User: The target is the C-terminal domain of a TonB-like protein from an Acidobacteriota bacterium. Where does this 65-residue minibinder sit on it?

Target: MEVVPEYWHKYFAELEGHPDNSSNTTEKLYYIRPGNGVSAPHPSFDPEPEYSEAARQLKYQGTVVLSLVVDPAGTTRDLQITNPVGLGLDEKAIHAVKMWKFEPGMKDGVAVPISLHVEFGFRLY

Starting binder: QRVEIYIIIKFPPFLERASDGTEFLIERYERRRRGSPFYRRYDYVYRRRGDRFVFVRRIERRRRR

Predicted starting complex, target first:
């Protein structure tokens, strides 16, 4: 019985204070957890992606998942698709998230970079 | 034909430990409903069972922090 998404397993080391050993990053990322004083970033401008014409015509539905970092300026970077769908929907999701702005995450009054995932569920009815 | 797109923001999960030593994994996310500018907050709660975590419940958090 699956209890957590596979792409979260690398964060378990960070939750225990042991970062991913394969990381080549020089940037410290912050995580939201009780008692560590880190507040979540919140979208301030979050336009929805467009449905791709190919997927709409074929009545295709799916969920695109992206990982990204909200930087201290409230912009998105390091976008990676962790669950692609195809038929142009992935590209539409990336295009939208590139335009997003956040109130950044904070620790002790200082804006800090926060890693997160965004899911876009594309549905037709 | 109408389009609906829903948005979920998921944060890296965190661990909590009950006073009796039972370990829980918490997956916190925010979901935006169609037509609303506001996100609703939820915690998915899992209990450790050996080398894995088993789902217990989802809890709605109704406060923005």
């Amino acid at each position: 019985m699956e209890v957590v998404p596979e792409y979260w397993h690398k964060y378990f080391a960070e939750l225990e204070g042991h970062p991913d050993n394969s990381s080549n990053t020089t940037e410290k990322l912050y995580y939201i957890r009780p008692g560590n004083g880190v507040s979540a970033p919140h979208p301030s401008f979050d336009p929805e992606p467009e449905y791709s014409e190919a997927a709409r015509q074929l009545k295709y539905q799916g969920t695109v998942v992206l990982s990204l970092v909200v930087d201290p300026a409230g912009t998105t970077r390091d976008l990676q698709i962790t669950n692609p769908v195809g038929l142009g929907l992935d590209e539409k999701a990336i295009h939208a998230v590139k335009m997003w702005k956040f109130e950044p995450g904070m620790k002790d009054g200082v804006a800090v970079p926060i890693s997160l995932h965004v899911e876009f569920g594309f549905r037709l009815y | 034909q109408r389009v609906e797109i829903y948005i979920i923001i998921k944060f890296p999960p965190f661990l909590e430990r009950a006073s009796d030593g039972t370990e829980f994994l918490i997956e916190r996310y925010e979901r935006r409903r169609r037509g609303s500018p506001f996100y609703r907050r939820y915690d998915y709660v899992y209990r450790r069972r050996g080398d894995r975590f088993v789902f217990v419940r989802r809890i709605e958090r109704r406060r923005r922090r």

Advisor: The binder's first strand pairs with the target's H117–Y125 strand. Other parts of the binder reach the target's N-terminal helix, around W8, and an acidic loop carrying D46 and E48. All structures and binding effects here come from computation rather than measurement. Each round is compared with the parent, the best design so far.

User: What does L25→D/F53→S do to the binder?

Advisor: Predicted affinity decreases sharply. Binder L25 lies against target V4 and F12, and F53 grazes target V3. Neither polar replacement keeps a steady contact, and the pose shifts, suggesting that this patch needs nonpolar cover from one or both positions.

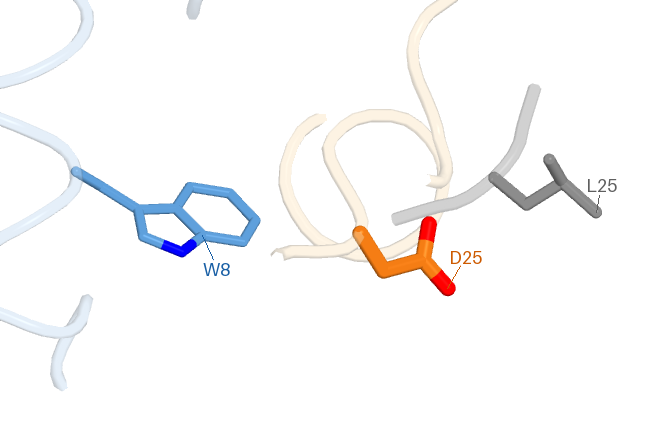
L25→D near target W8, with the old binder overlaid on the new pose: old side chain gray, new one orange, target residues blue. Each close-up shows one of several predicted models, with close polar atoms joined by dashes; the description keeps to bonds found in a majority of the models.

User: And Q1→Y/Y6→Q?

Advisor: The pair is predicted to be neutral. Binder residue 1 trades target L124 for Y125 and a hydrogen bond to K59. Residue 6 leaves target R123 but keeps its backbone bond to G121, so strand pairing survives there.

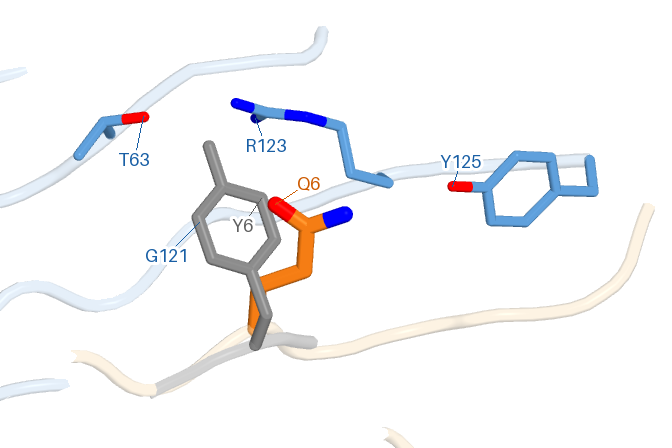
Y6→Q with target G121, R123 and Y125.

User: How does R41→F/F53→L fare?

Advisor: It is a poorer predicted binder, so the parent stays. Binder residue 41, previously without a steady contact, meets target H42, and L53 reaches target V4, W8 and F12. Binder K10 loses target W8, but the contacts do not clearly explain the decline.

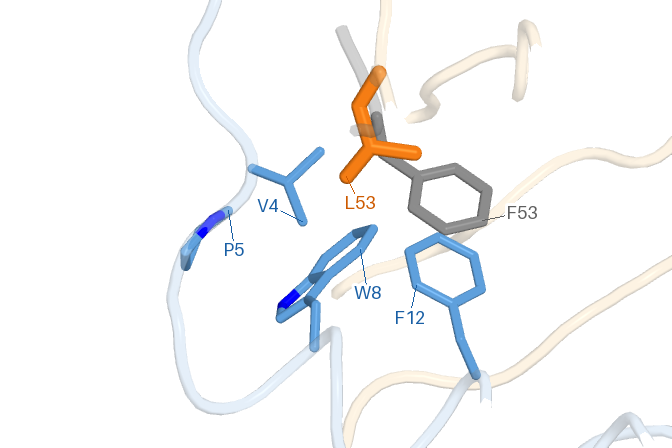
F53→L with target V4, W8 and F12, the old binder overlaid on the new pose.

User: What about K10→N/R52→E?

Advisor: Predicted affinity is essentially unchanged. Binder K10 rests on target W8 and forms a salt bridge with E119; asparagine instead hydrogen-bonds to Y7 and E119, perhaps an even exchange. Binder residue 52 loses only a glancing touch on target M1.

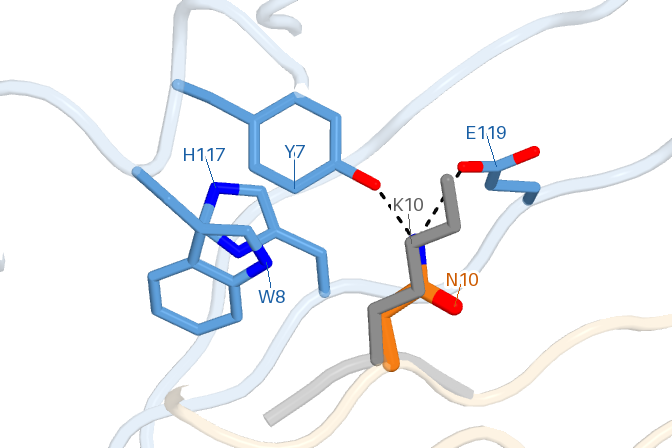
K10→N with target Y7, W8, H117 and E119.

User: And I5→F/K10→Y?

Advisor: This is computed to be unfavorable. Binder Y10 spreads over target Y7, W8, H117 and E119, replacing the salt bridge with a hydrogen bond. Binder residue 5 keeps target P49 but swaps F122 for E48. Either ring may be too bulky for its place along the paired strands.

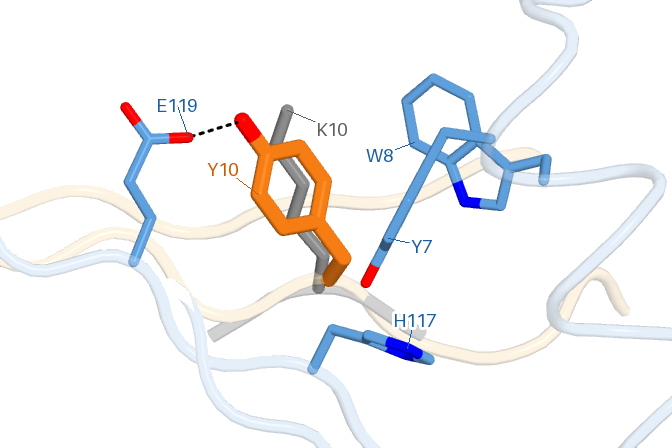
K10→Y with target Y7, W8, H117 and E119.

User: What happens with I9→Q/R65→F?

Advisor: Predicted affinity decreases. Binder I9 nestles among target P43, W100 and L116, whereas glutamine moves to I32 and the S115 backbone. The pose shifts, and binder R2 pairs with target R123 instead of Y125. Residue 65 has no steady contact either way, so the likelier cause is losing a hydrophobic anchor at 9.

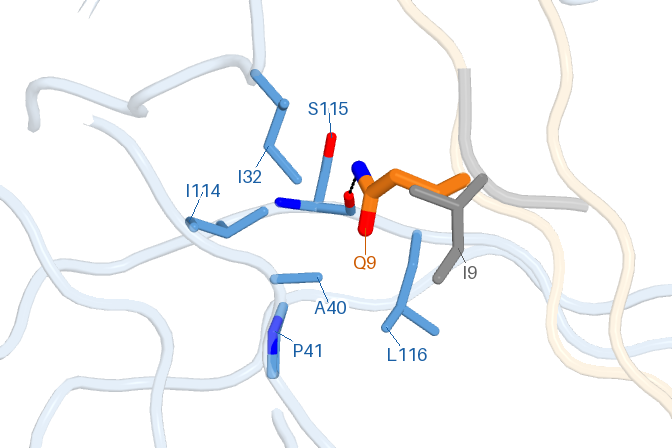
I9→Q with target I32, S115 and L116, the old binder overlaid on the new pose.

User: And K10→R alone?

Advisor: It is predicted to be neutral. Arginine loses target W8 but preserves the positive charge, the salt bridge to E119 and the backbone bond to H117.

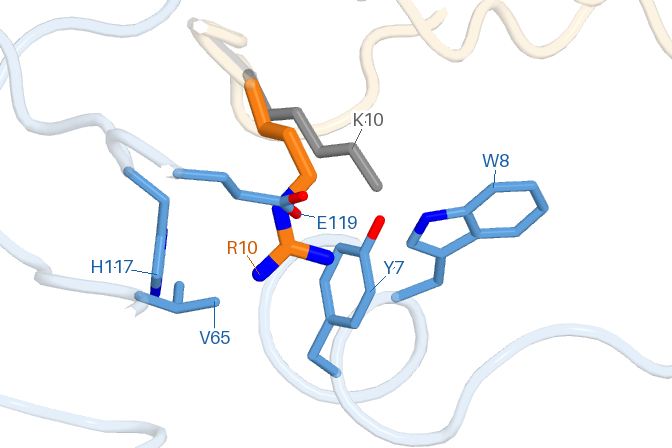
K10→R with target W8, H117 and E119.

User: What does R2→I/P12→D do?

Advisor: Predicted affinity holds about level. Binder residue 2 keeps its backbone bond to target Y125, though side-chain packing goes. P12 sits against target W8, Y11, Y31 and S115, while aspartate only skims Y11 and S115. New contacts from binder L25 and Y46 to target W8 may compensate.

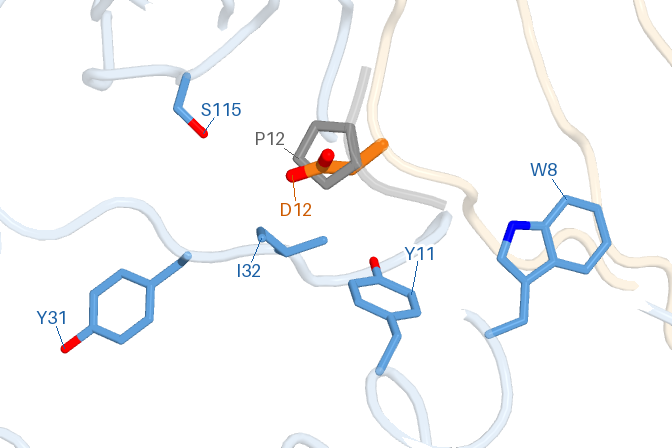
P12→D with target W8, Y11, Y31 and S115.

User: How about R32→F?

Advisor: This mutation is predicted to be strongly deleterious. Binder R32 forms salt bridges with target D46 and E48 and hydrogen-bonds to the D46 backbone. Phenylalanine can do neither and merely brushes D46. Binder Y39 also loses its hold on target P43 and D46, so the arginine appears to organize this whole patch.

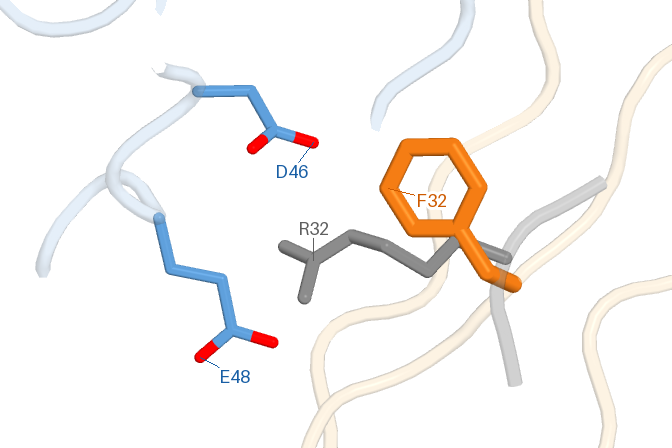
R32→F with target D46 and E48.

User: And K10→S?

Advisor: Predicted affinity increases, making this the new parent. Serine gives up the salt bridge to target E119, keeps the backbone bond to H117 and hydrogen-bonds to Y7 and W8. Binder I8 now packs against target E119, though that also happens with the other replacements at 10. A very small polar group may fit beside the target helix better than lysine, arginine, asparagine or tyrosine.

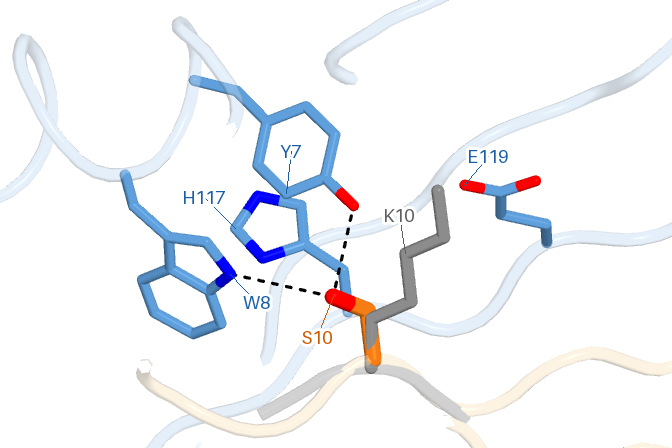
K10→S with target Y7, W8, H117 and E119.

User: What does E4→D/R34→S do to that parent?

Advisor: The result is neither a better nor a poorer predicted binder. Binder D4 retains glutamate's contacts with target R123 and Y125. S34 stays against target E48 but loses arginine's salt bridge to E50, which seems dispensable.

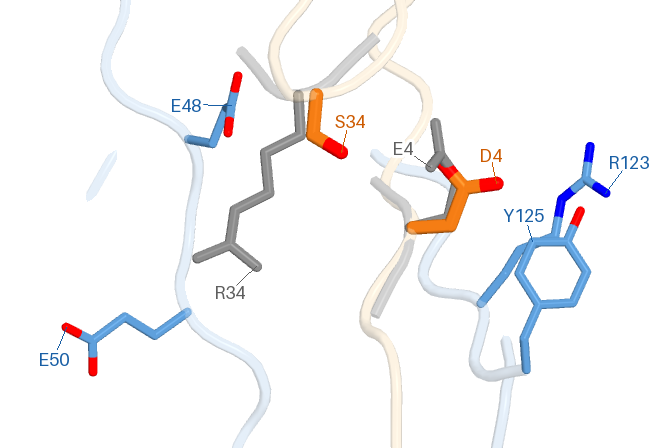
E4→D/R34→S with target E48, E50, R123 and Y125.

User: And Q1→F/E27→G?

Advisor: Together they are predicted to be neutral. Binder F1 adds target K59 and Y125 to the existing L124 contact. Glycine at 27 drops glutamate's packing and hydrogen bond with target V4 and hardly reaches W8. The effects may cancel, or both may be small.

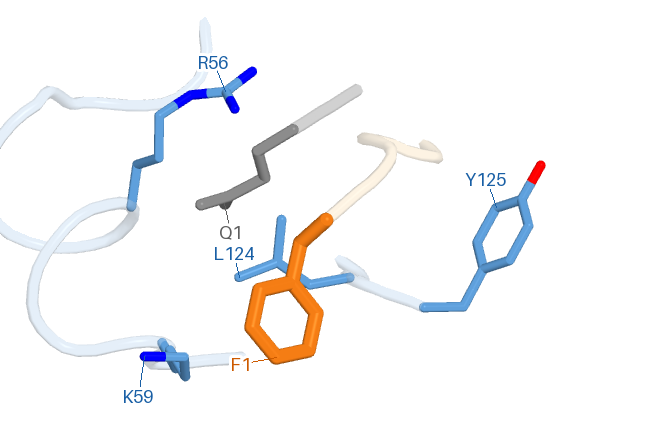
Q1→F with target K59, L124 and Y125.

User: What about I8→R/F14→E?

Advisor: Predicted affinity changes little. Binder R8 adds a salt bridge to isoleucine's packing and backbone bond with target E119. Residue 14, losing its ring, leaves target R33 and G35 and keeps P34, possibly offsetting any gain.

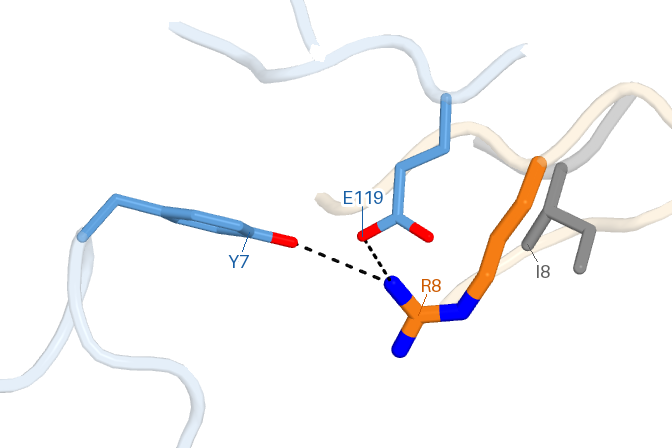
I8→R with target Y7 and E119.

User: How does V3→L/Y39→L fare?

Advisor: It is a much poorer predicted binder. Binder residue 3 keeps target Y51 and L124 and adds R56. Leucine at 39 still touches target P43 but lacks tyrosine's hydroxyl and loses D46, while binder R32 loses its salt bridge to target E48. Disruption at the acidic loop is the likelier cause, although V3→L may contribute.

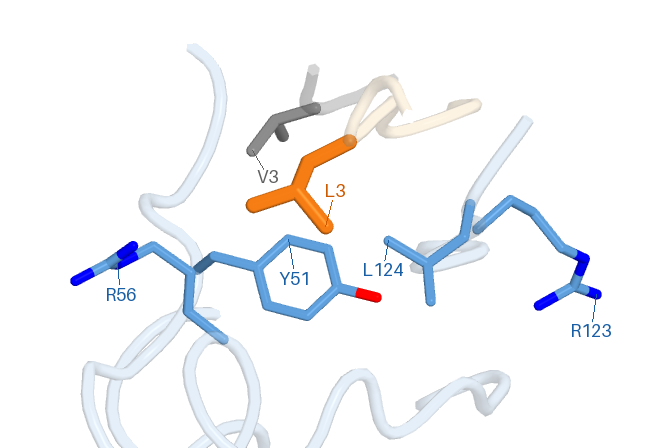
V3→L with target Y51, R56 and L124.

User: And E27→H?

Advisor: Its predicted effect is neutral. Binder residue 27 exchanges a hydrogen bond to the target V4 backbone for ring packing on P5 and W8, apparently an even trade.

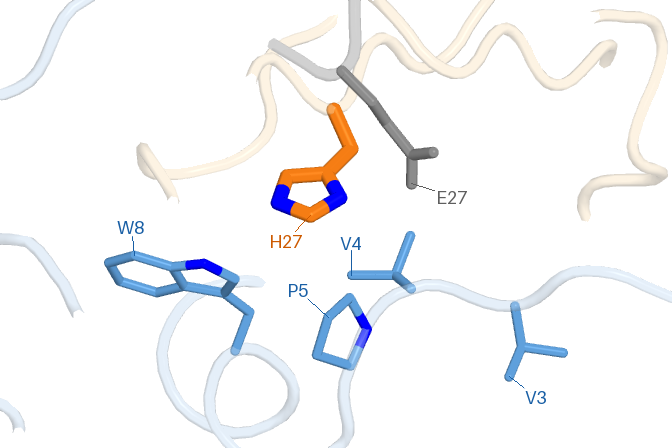
E27→H with target V4, P5 and W8.

User: What does R34→S/R63→L do?

Advisor: This is computed to be favorable and becomes the parent. Binder S34 again keeps target E48 and loses E50. L63 packs against target H42 without arginine's hydrogen bond, and binder F11 regains target L116. Since R34→S is predicted to be neutral alongside E4→D, leucine's nonpolar contact with the histidine ring may be what helps, but neither mutation is tested alone.

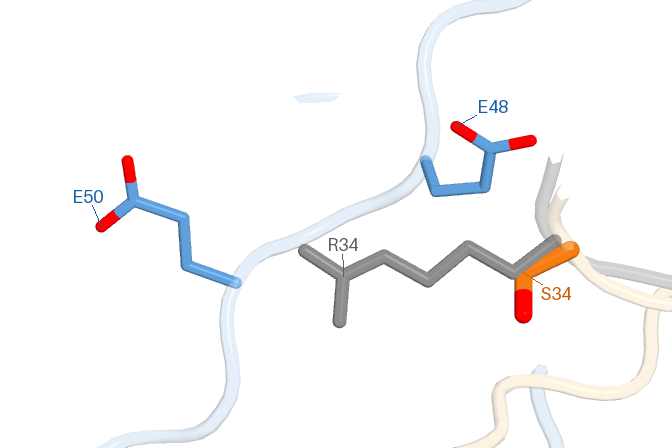
R34→S with target E48 and E50.

User: Which design is best overall?

Advisor: The one carrying K10→S/R34→S/R63→L, a far better predicted binder than the start, with a confidently modelled interface.

Final binder: QRVEIYIIISFPPFLERASDGTEFLIERYERRRSGSPFYRRYDYVYRRRGDRFVFVRRIERRLRR

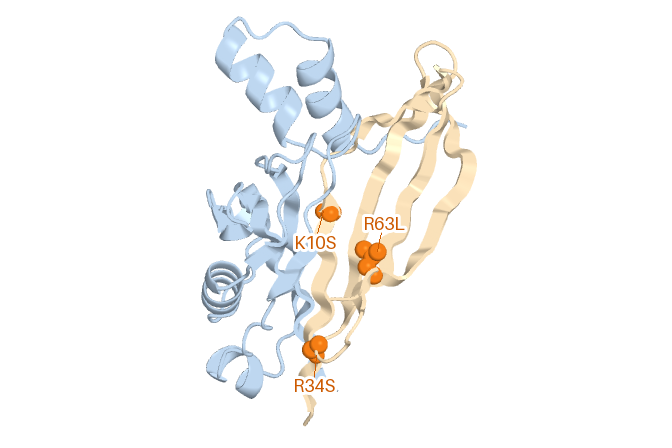
The final complex, target pale blue and binder pale orange, with side chains that differ from the start as orange spheres.

User: So what does this target want from a binder?

Advisor: The predictions favor a strand paired along target H117–Y125, with compact hydrophobic side chains at binder 3, 5, 7 and 9 against target Y51, F122, F120 and W100. At the acidic loop, they favor binder R32 bridging target D46 and E48, supported by Y39. Serine suits binder 10, though its side-chain hydrogen bonds do not persist in the final model, so small size may matter most. Leucine at binder 63, against target H42, is favored together with serine at 34.

Binder positions 1, 2, 4, 6, 8, 12, 14 and 27 appear tolerant in the combinations tried. The clearest thing to avoid is replacing R32 with a nonpolar ring. On evidence from paired mutations, the predictions also disfavor removing tyrosine at 39, making 9 polar, making 25 and 53 polar together, or placing rings at both 5 and 10.